Nanobody variants against bacterial MmcQ

The target is the bacterial MmcQ protein: MNQREMLLTYAAGQYGTSPEYLWKNFPSYAVLRHNNMRAKWYALIANVPKMKLGLKEAGNVEIANFKCIPELIGALRQDKNILPAYHMNKEHWITVVLDNNFPDDELCRLMEESYRLTE

The starting nanobody, numbered sequentially along the chain: QVQLQESGGGLVQPGGSLRLSCAASGFTGELIAMYWVRQAPEKGLEWVSTILASRGSKYYKDSVKGRFTVSRDNAKNTLYLQMNSLKPEDAAQYYCARITYPRGGSKVKSYRGQGTQVTVSS

Folding the sequences together gives this model.
Amino acid sequence: MNQREMLLTYAAGQYGTSPEYLWKNFPSYAVLRHNNMRAKWYALIANVPKMKLGLKEAGNVEIANFKCIPELIGALRQDKNILPAYHMNKEHWITVVLDNNFPDDELCRLMEESYRLTE
Amino acid sequence: QVQLQESGGGLVQPGGSLRLSCAASGFTGELIAMYWVRQAPEKGLEWVSTILASRGSKYYKDSVKGRFTVSRDNAKNTLYLQMNSLKPEDAAQYYCARITYPRGGSKVKSYRGQGTQVTVSS
Repeated sequence: MNQREMLLTYAAGQYGTSPEYLWKNFPSYAVLRHNNMRAKWYALIANVPKMKLGLKEAGNVEIANFKCIPELIGALRQDKNILPAYHMNKEHWITVVLDNNFPDDELCRLMEESYRLTE
Repeated sequence: QVQLQESGGGLVQPGGSLRLSCAASGFTGELIAMYWVRQAPEKGLEWVSTILASRGSKYYKDSVKGRFTVSRDNAKNTLYLQMNSLKPEDAAQYYCARITYPRGGSKVKSYRGQGTQVTVSS
């Protein structure tokens, strides 16, 4: 199971939410949002060109965007899989490269924190 | 009532070592992370080191890597910072900070102690 499928399965089981595909031109962009009145986004999972992330390699990579505690963003970005947020507020969000090098259990914890922060 | 109490600061010569402690009491709920920040006179707060609760992952500001080690004693609810090879630029008031999800609350809360002074004489 790739990390996209793992995160989507975890979100369905834990939060009862399904991904939304809001852009026909970007079919890989899966938005996860709350089922509550505020309906805030808690994650974005996308397939994006590595060059758009500042990576020098050709090709695409899967990413996940999560809201994060601002005080922890500087520390978390020292992990090479964690980048400044792509398309999101960089002071409150991070981008994680889903290349199977970042641990699955830590991905789930980051998503859970984002879910709590956006509730 | 929650409390963070730092200790272990003092005067040390360049190249010397100090071990800072931060005892936490009164906290309920889920610990997310603990970290050290420091402030030199007329300067802003500078992040030094973080330890995450989930996996115990440790992060350091580049200028202290290899010299400082952060650790926790969960049984004593205490955070430590071992500081070796101290330099004059490390002189500052050092603060312990804690990030939690308190019981009964839906929002993350951050707490910071009163600090302990580290002075490095030349």

Every structure and effect reported here is a computed prediction, not a measurement.

1. The first candidate changes serine 57 to lysine in the binder's CDR2, and the edit is predicted to stabilize the complex. Ser57 has no consistent partner on the target, whereas Lys57 forms a salt bridge with target Asp79. The long, positively charged side chain probably reaches an acidic loop residue that serine cannot. This candidate becomes the parent sequence, meaning the best design so far and the one that receives the next edit.

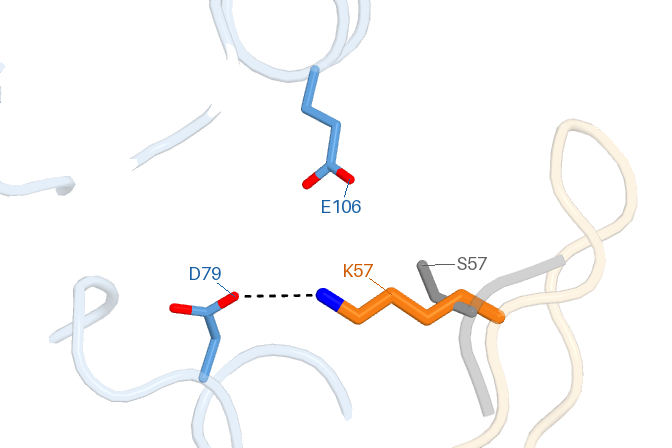
Serine 57 to lysine, with the old side chain in gray, the new one in orange, and target Asp79 and Glu106 in blue. Throughout, dashed lines are the polar contacts of just the one model drawn; the text goes by what most predictions agree on, which may be fewer bonds.

2. Isoleucine 99 to valine, in CDR3, underperforms the parent sequence in silico. Ile99 rests against two hydrophobic target residues, Ile69 and Leu72. Valine, one carbon smaller, keeps only Ile69. Binder Ile32 picks up a contact with target Glu113, but that apparently does not make up for the poorer hydrophobic fit. Ile99 stays.

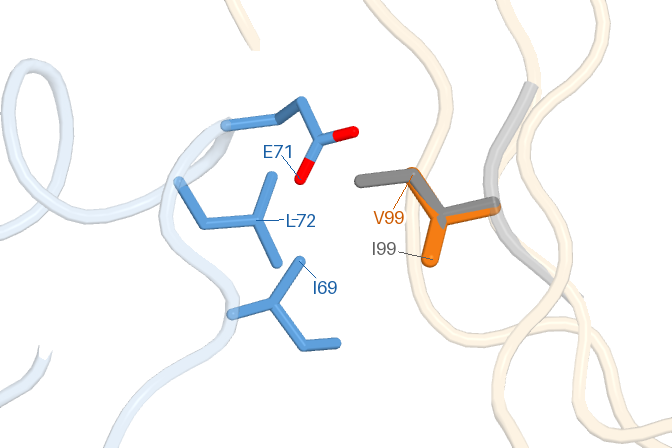
Isoleucine 99 to valine, with target Ile69, Glu71 and Leu72.

3. With tyrosine 101 to threonine, also in CDR3, predicted binding is much weaker. Tyr101 lies against target Arg116, whose long side chain and flat guanidinium group make a good partner for a ring. The threonine candidate cannot be placed on the target with confidence, so there are no new contacts to read. A short, branched side chain plausibly offers too little surface, and Tyr101 is kept.

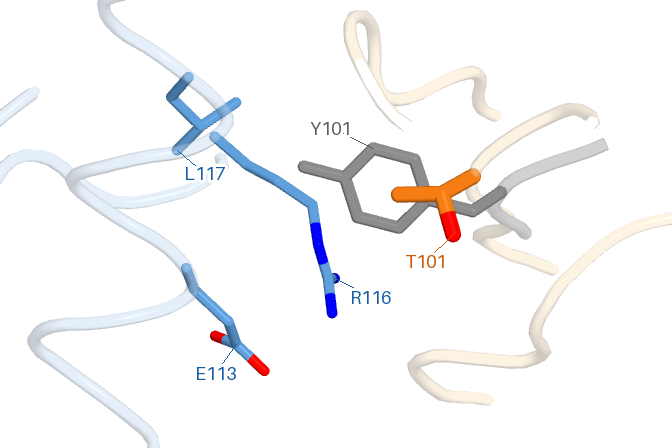
Tyrosine 101 to threonine, with target Glu113, Arg116 and Leu117.

4. Changing tyrosine 101 to histidine leaves predicted binding about the same. His101 preserves the packing against target Arg116 and adds a hydrogen bond to target Glu113. Set beside threonine, this suggests that a flat aromatic ring is what matters here, with the hydrogen bond perhaps offsetting histidine's smaller size. The parent sequence keeps tyrosine.

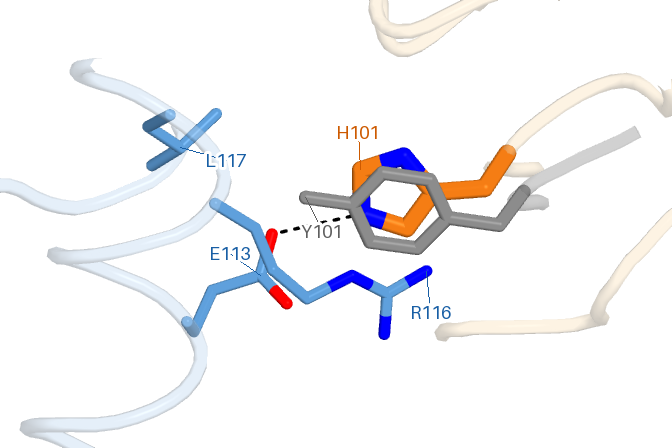
Tyrosine 101 to histidine, beside target Glu113, Arg116 and Leu117.

5. Back in CDR2, lysine 57 to glycine is expected to hurt. The salt bridge to target Asp79 disappears, and glycine makes no lasting contact in its place. Serine and glycine both lack that bridge and both rank below lysine, which supports the charge pair as the source of the advantage. Lys57 remains.

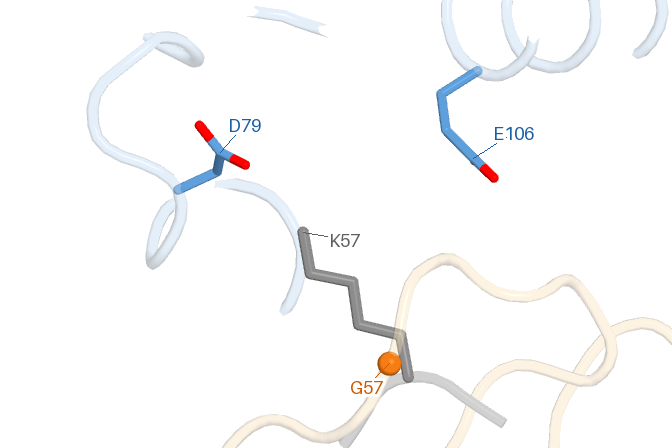
Lysine 57 to glycine, with target Asp79 and Glu106.

6. Tyrosine 101 to glutamate, in CDR3, is predicted to destabilize the complex severely. An acid might seem a natural partner for target Arg116, but once it replaces the ring that packs there, no reliable binding arrangement emerges. Loss of the aromatic surface would explain both this result and the threonine one, and repulsion from nearby target Glu113 may add to it. The edit is dropped.

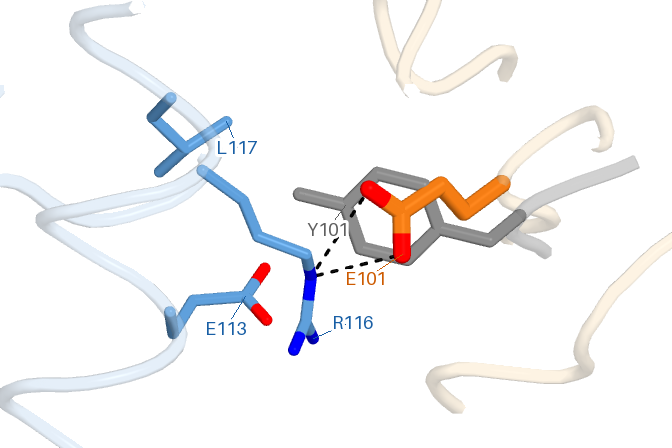
Tyrosine 101 to glutamate, shown with target Glu113, Arg116 and Leu117.

7. In CDR1, tyrosine 35 to arginine outperforms the parent sequence in silico. Both side chains pack against target Glu71, so the contacts alone do not explain the gain. A positive charge near that glutamate could be favorable, although no salt bridge is modelled. Arg35 is carried forward alongside Lys57.

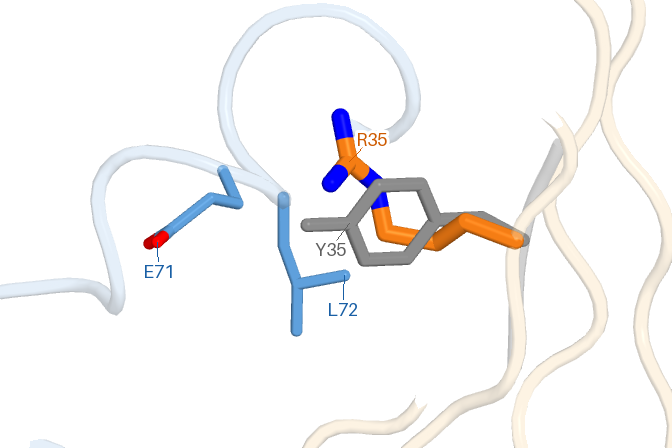
Tyrosine 35 to arginine, with target Glu71 and Leu72.

8. Tyrosine 59 to asparagine, in CDR2, is expected to hurt badly. In the parent sequence, Tyr59 covers Ala75, Leu76 and Gln78 along a target helix. With asparagine, the placement of the nanobody becomes too uncertain to interpret. A small polar amide is probably a poor substitute for a broad ring on this largely nonpolar patch, and Tyr59 stays.

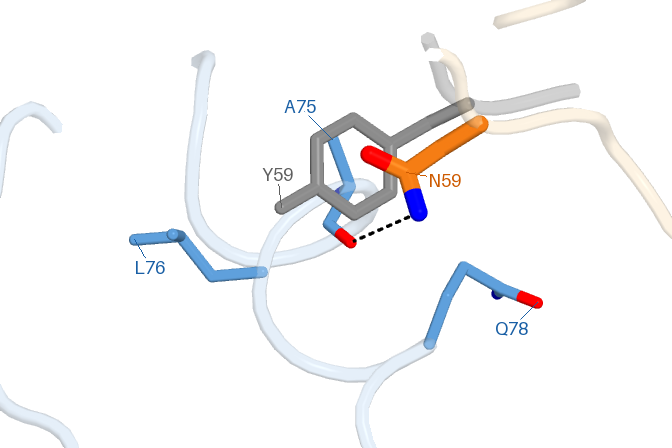
Tyrosine 59 to asparagine, with target Ala75, Leu76 and Gln78.

9. For arginine 35 to asparagine, in CDR1, predicted binding is far weaker. Arg35 sits against target Glu71, while Asn35 only grazes Glu71 and Leu72. Binder Ser110 also loses its hydrogen bond to Glu71, and a new contact between binder Arg55 and target Asp105 does not rescue the candidate. Since tyrosine and arginine both reach Glu71, position 35 seems to need a large side chain. Arg35 is retained.

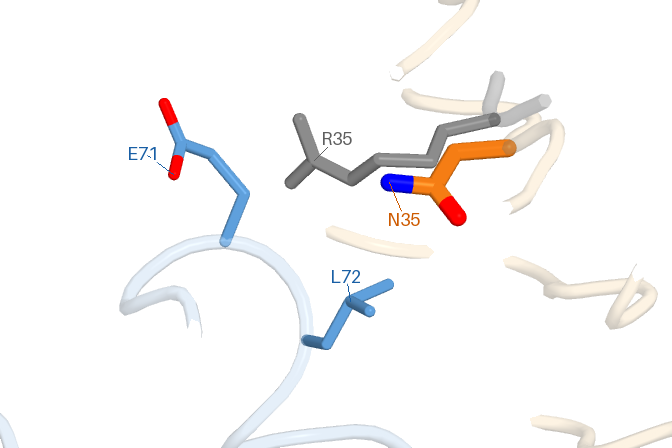
Arginine 35 to asparagine, beside target Glu71 and Leu72.

10. Serine 110 to tyrosine, in CDR3, performs on a par with the parent sequence in silico. Tyr110 hydrogen bonds to target Glu71, as serine does, and adds packing against target Ile69 and Glu71. Meanwhile, Trp47 in the binder's framework loses contact with target Gln78. The gain and the loss may cancel, so it pays to look beyond the edited residue. The edit is not adopted.

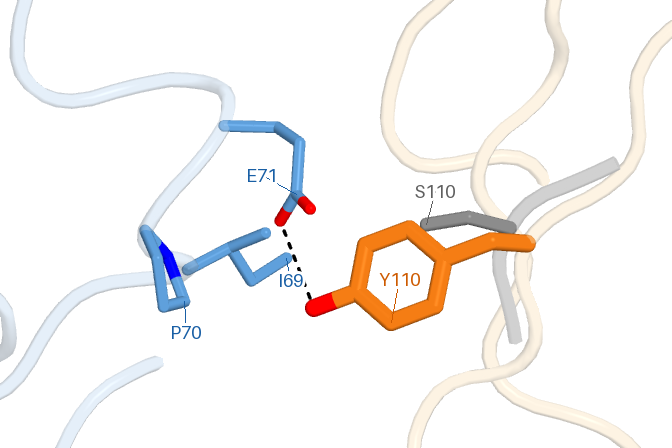
Serine 110 to tyrosine, with target Ile69, Pro70 and Glu71.

11. Arginine 55 to glutamate, a charge reversal in CDR2, is expected neither to help nor to hurt. Arg55 forms salt bridges with target Asp105 and Glu106, but also lies against the like-charged target Arg109. Glu55 packs and pairs with Arg109, while binder Lys57 gains a salt bridge to Glu106. Because this patch carries both charges, it appears to offer either sign a partner. Arg55 stays.

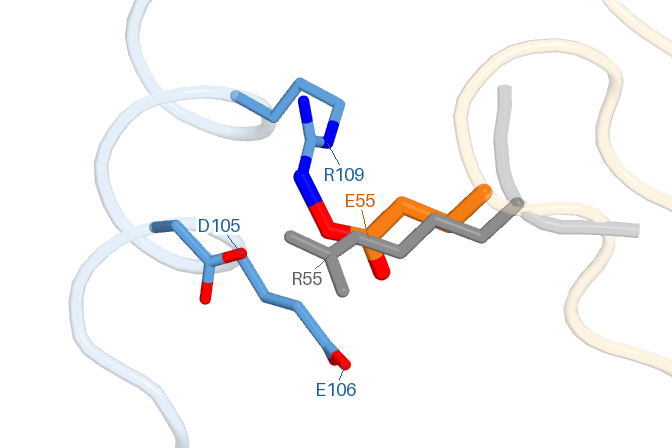
Arginine 55 to glutamate, with target Asp105, Glu106 and Arg109.

12. Valine 108 to isoleucine, in CDR3, makes no real difference to predicted binding. Val108 contacts target Ile69, and the larger isoleucine touches both Ile69 and Leu117. Either branched hydrophobic residue seems to suit this spot, and the added contact may bury too little surface to matter. The parent sequence is unchanged.

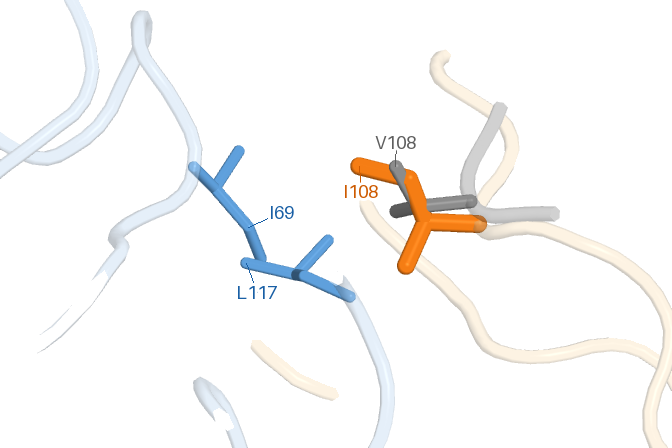
Valine 108 to isoleucine, with target Ile69 and Leu117.

13. Serine 110 to lysine, in CDR3, is predicted to stabilize the complex. Serine's hydrogen bond to target Glu71 gives way to a salt bridge, and the lysine also packs against that residue. Tyrosine adds packing here without a net benefit, so the complementary charge is the likelier cause. Lys110 joins the parent sequence, which now presents both Arg35 and Lys110 to Glu71.

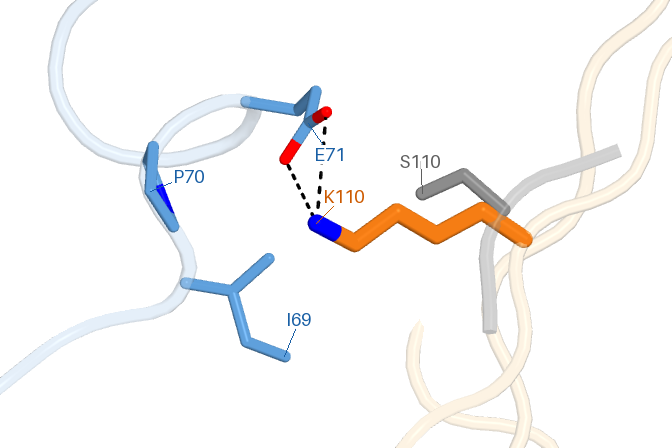
Serine 110 to lysine, beside target Ile69, Pro70 and Glu71.

14. In CDR2, arginine 55 to glutamine roughly matches the parent sequence in silico. The salt bridges from Arg55 to target Asp105 and Glu106 go, as does its packing against Glu106. Gln55 instead hydrogen bonds to Asp105 and leans on target Arg109. With positive, negative and neutral side chains faring alike, position 55 looks tolerant of fairly long polar residues. Arg55 is left in place.

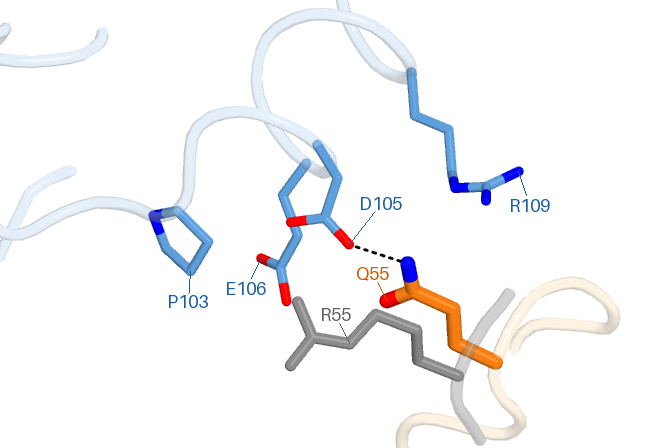
Arginine 55 to glutamine, with target Pro103, Asp105, Glu106 and Arg109.

15. Serine 106 to leucine, in CDR3, has essentially no predicted effect on the complex. Both residues merely brush target Arg116. The position probably lies too far toward the edge of the interface for a larger hydrophobic side chain to find anything to cover, and Ser106 is kept.

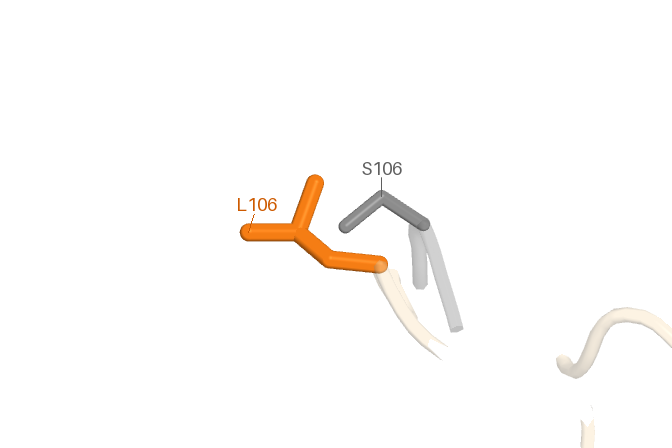
Serine 106 to leucine, with no target residue near enough to be drawn.

16. With serine 54 to phenylalanine, in CDR2, predicted binding is stronger. Ser54 touches target Arg109 and hydrogen bonds to it. Phe54 gives up that bond but spreads across target Asp105, Glu106 and Arg109, and binder Lys57 gains packing and a salt bridge with Glu106. Charged side chains have nonpolar stems that a ring can cover, so the benefit may come from this broader contact, from the added Lys57 interactions, or from both. Phe54 is carried forward.

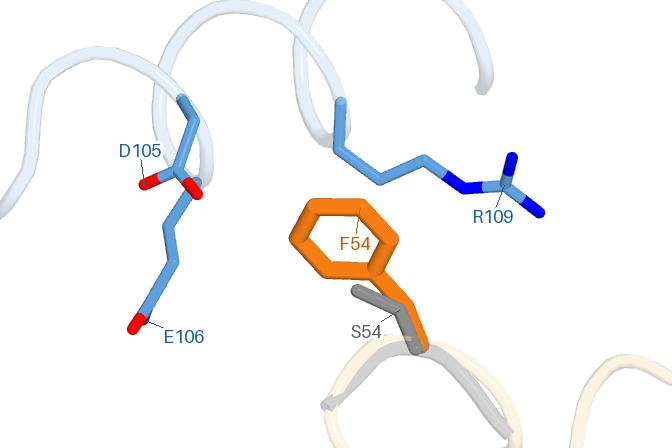
Serine 54 to phenylalanine, with target Asp105, Glu106 and Arg109.

The best design overall combines tyrosine 35 to arginine, serine 54 to phenylalanine, serine 57 to lysine and serine 110 to lysine. It far outperforms the starting nanobody in silico, and its interface is predicted with confidence.

Its sequence is: QVQLQESGGGLVQPGGSLRLSCAASGFTGELIAMRWVRQAPEKGLEWVSTILAFRGKKYYKDSVKGRFTVSRDNAKNTLYLQMNSLKPEDAAQYYCARITYPRGGSKVKKYRGQGTQVTVSS

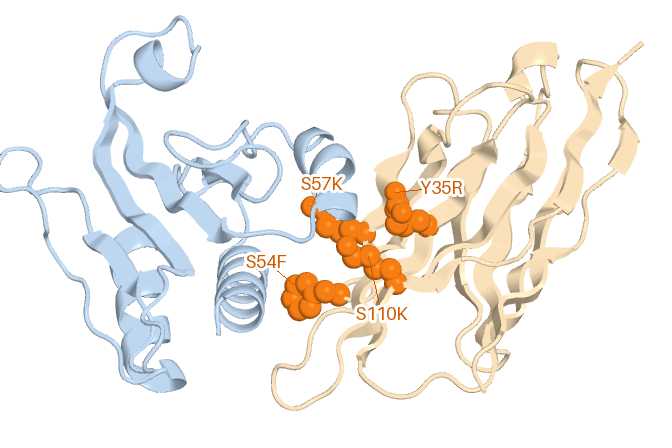
The whole final complex, with the target in pale blue, the binder in pale orange, and side chains that differ from the start as orange spheres.

Against this mostly helical site on MmcQ, the predictions favor long, positively charged side chains at three binder positions: Arg35 and Lys110 beside target Glu71, and Lys57 between target Asp79 and Glu106. They also favor rings, with binder Phe54 over target Asp105, Glu106 and Arg109, binder Tyr59 on target Ala75 and Leu76, and tyrosine or histidine at binder position 101 against target Arg116. The target's hydrophobic Ile69 and Leu72 are covered by binder Ile99, supported by Ala33, Leu52 and either valine or isoleucine at 108. Binder Glu30 pairs with target Arg109 and Arg116, and binder Trp47 rests on target Ala75, though no candidate tests either position.

The edits to avoid, on these predictions, are those that shorten a side chain already in good contact. Replacing the ring at binder position 59 or 101 with a smaller nonaromatic residue, or putting asparagine at 35, costs the most, while trimming Ile99 or removing Lys57 costs less. Binder positions 55, 106 and 108 tolerate the alternatives tried but gain nothing from them, so an extra modelled contact is not enough reason to expect tighter binding.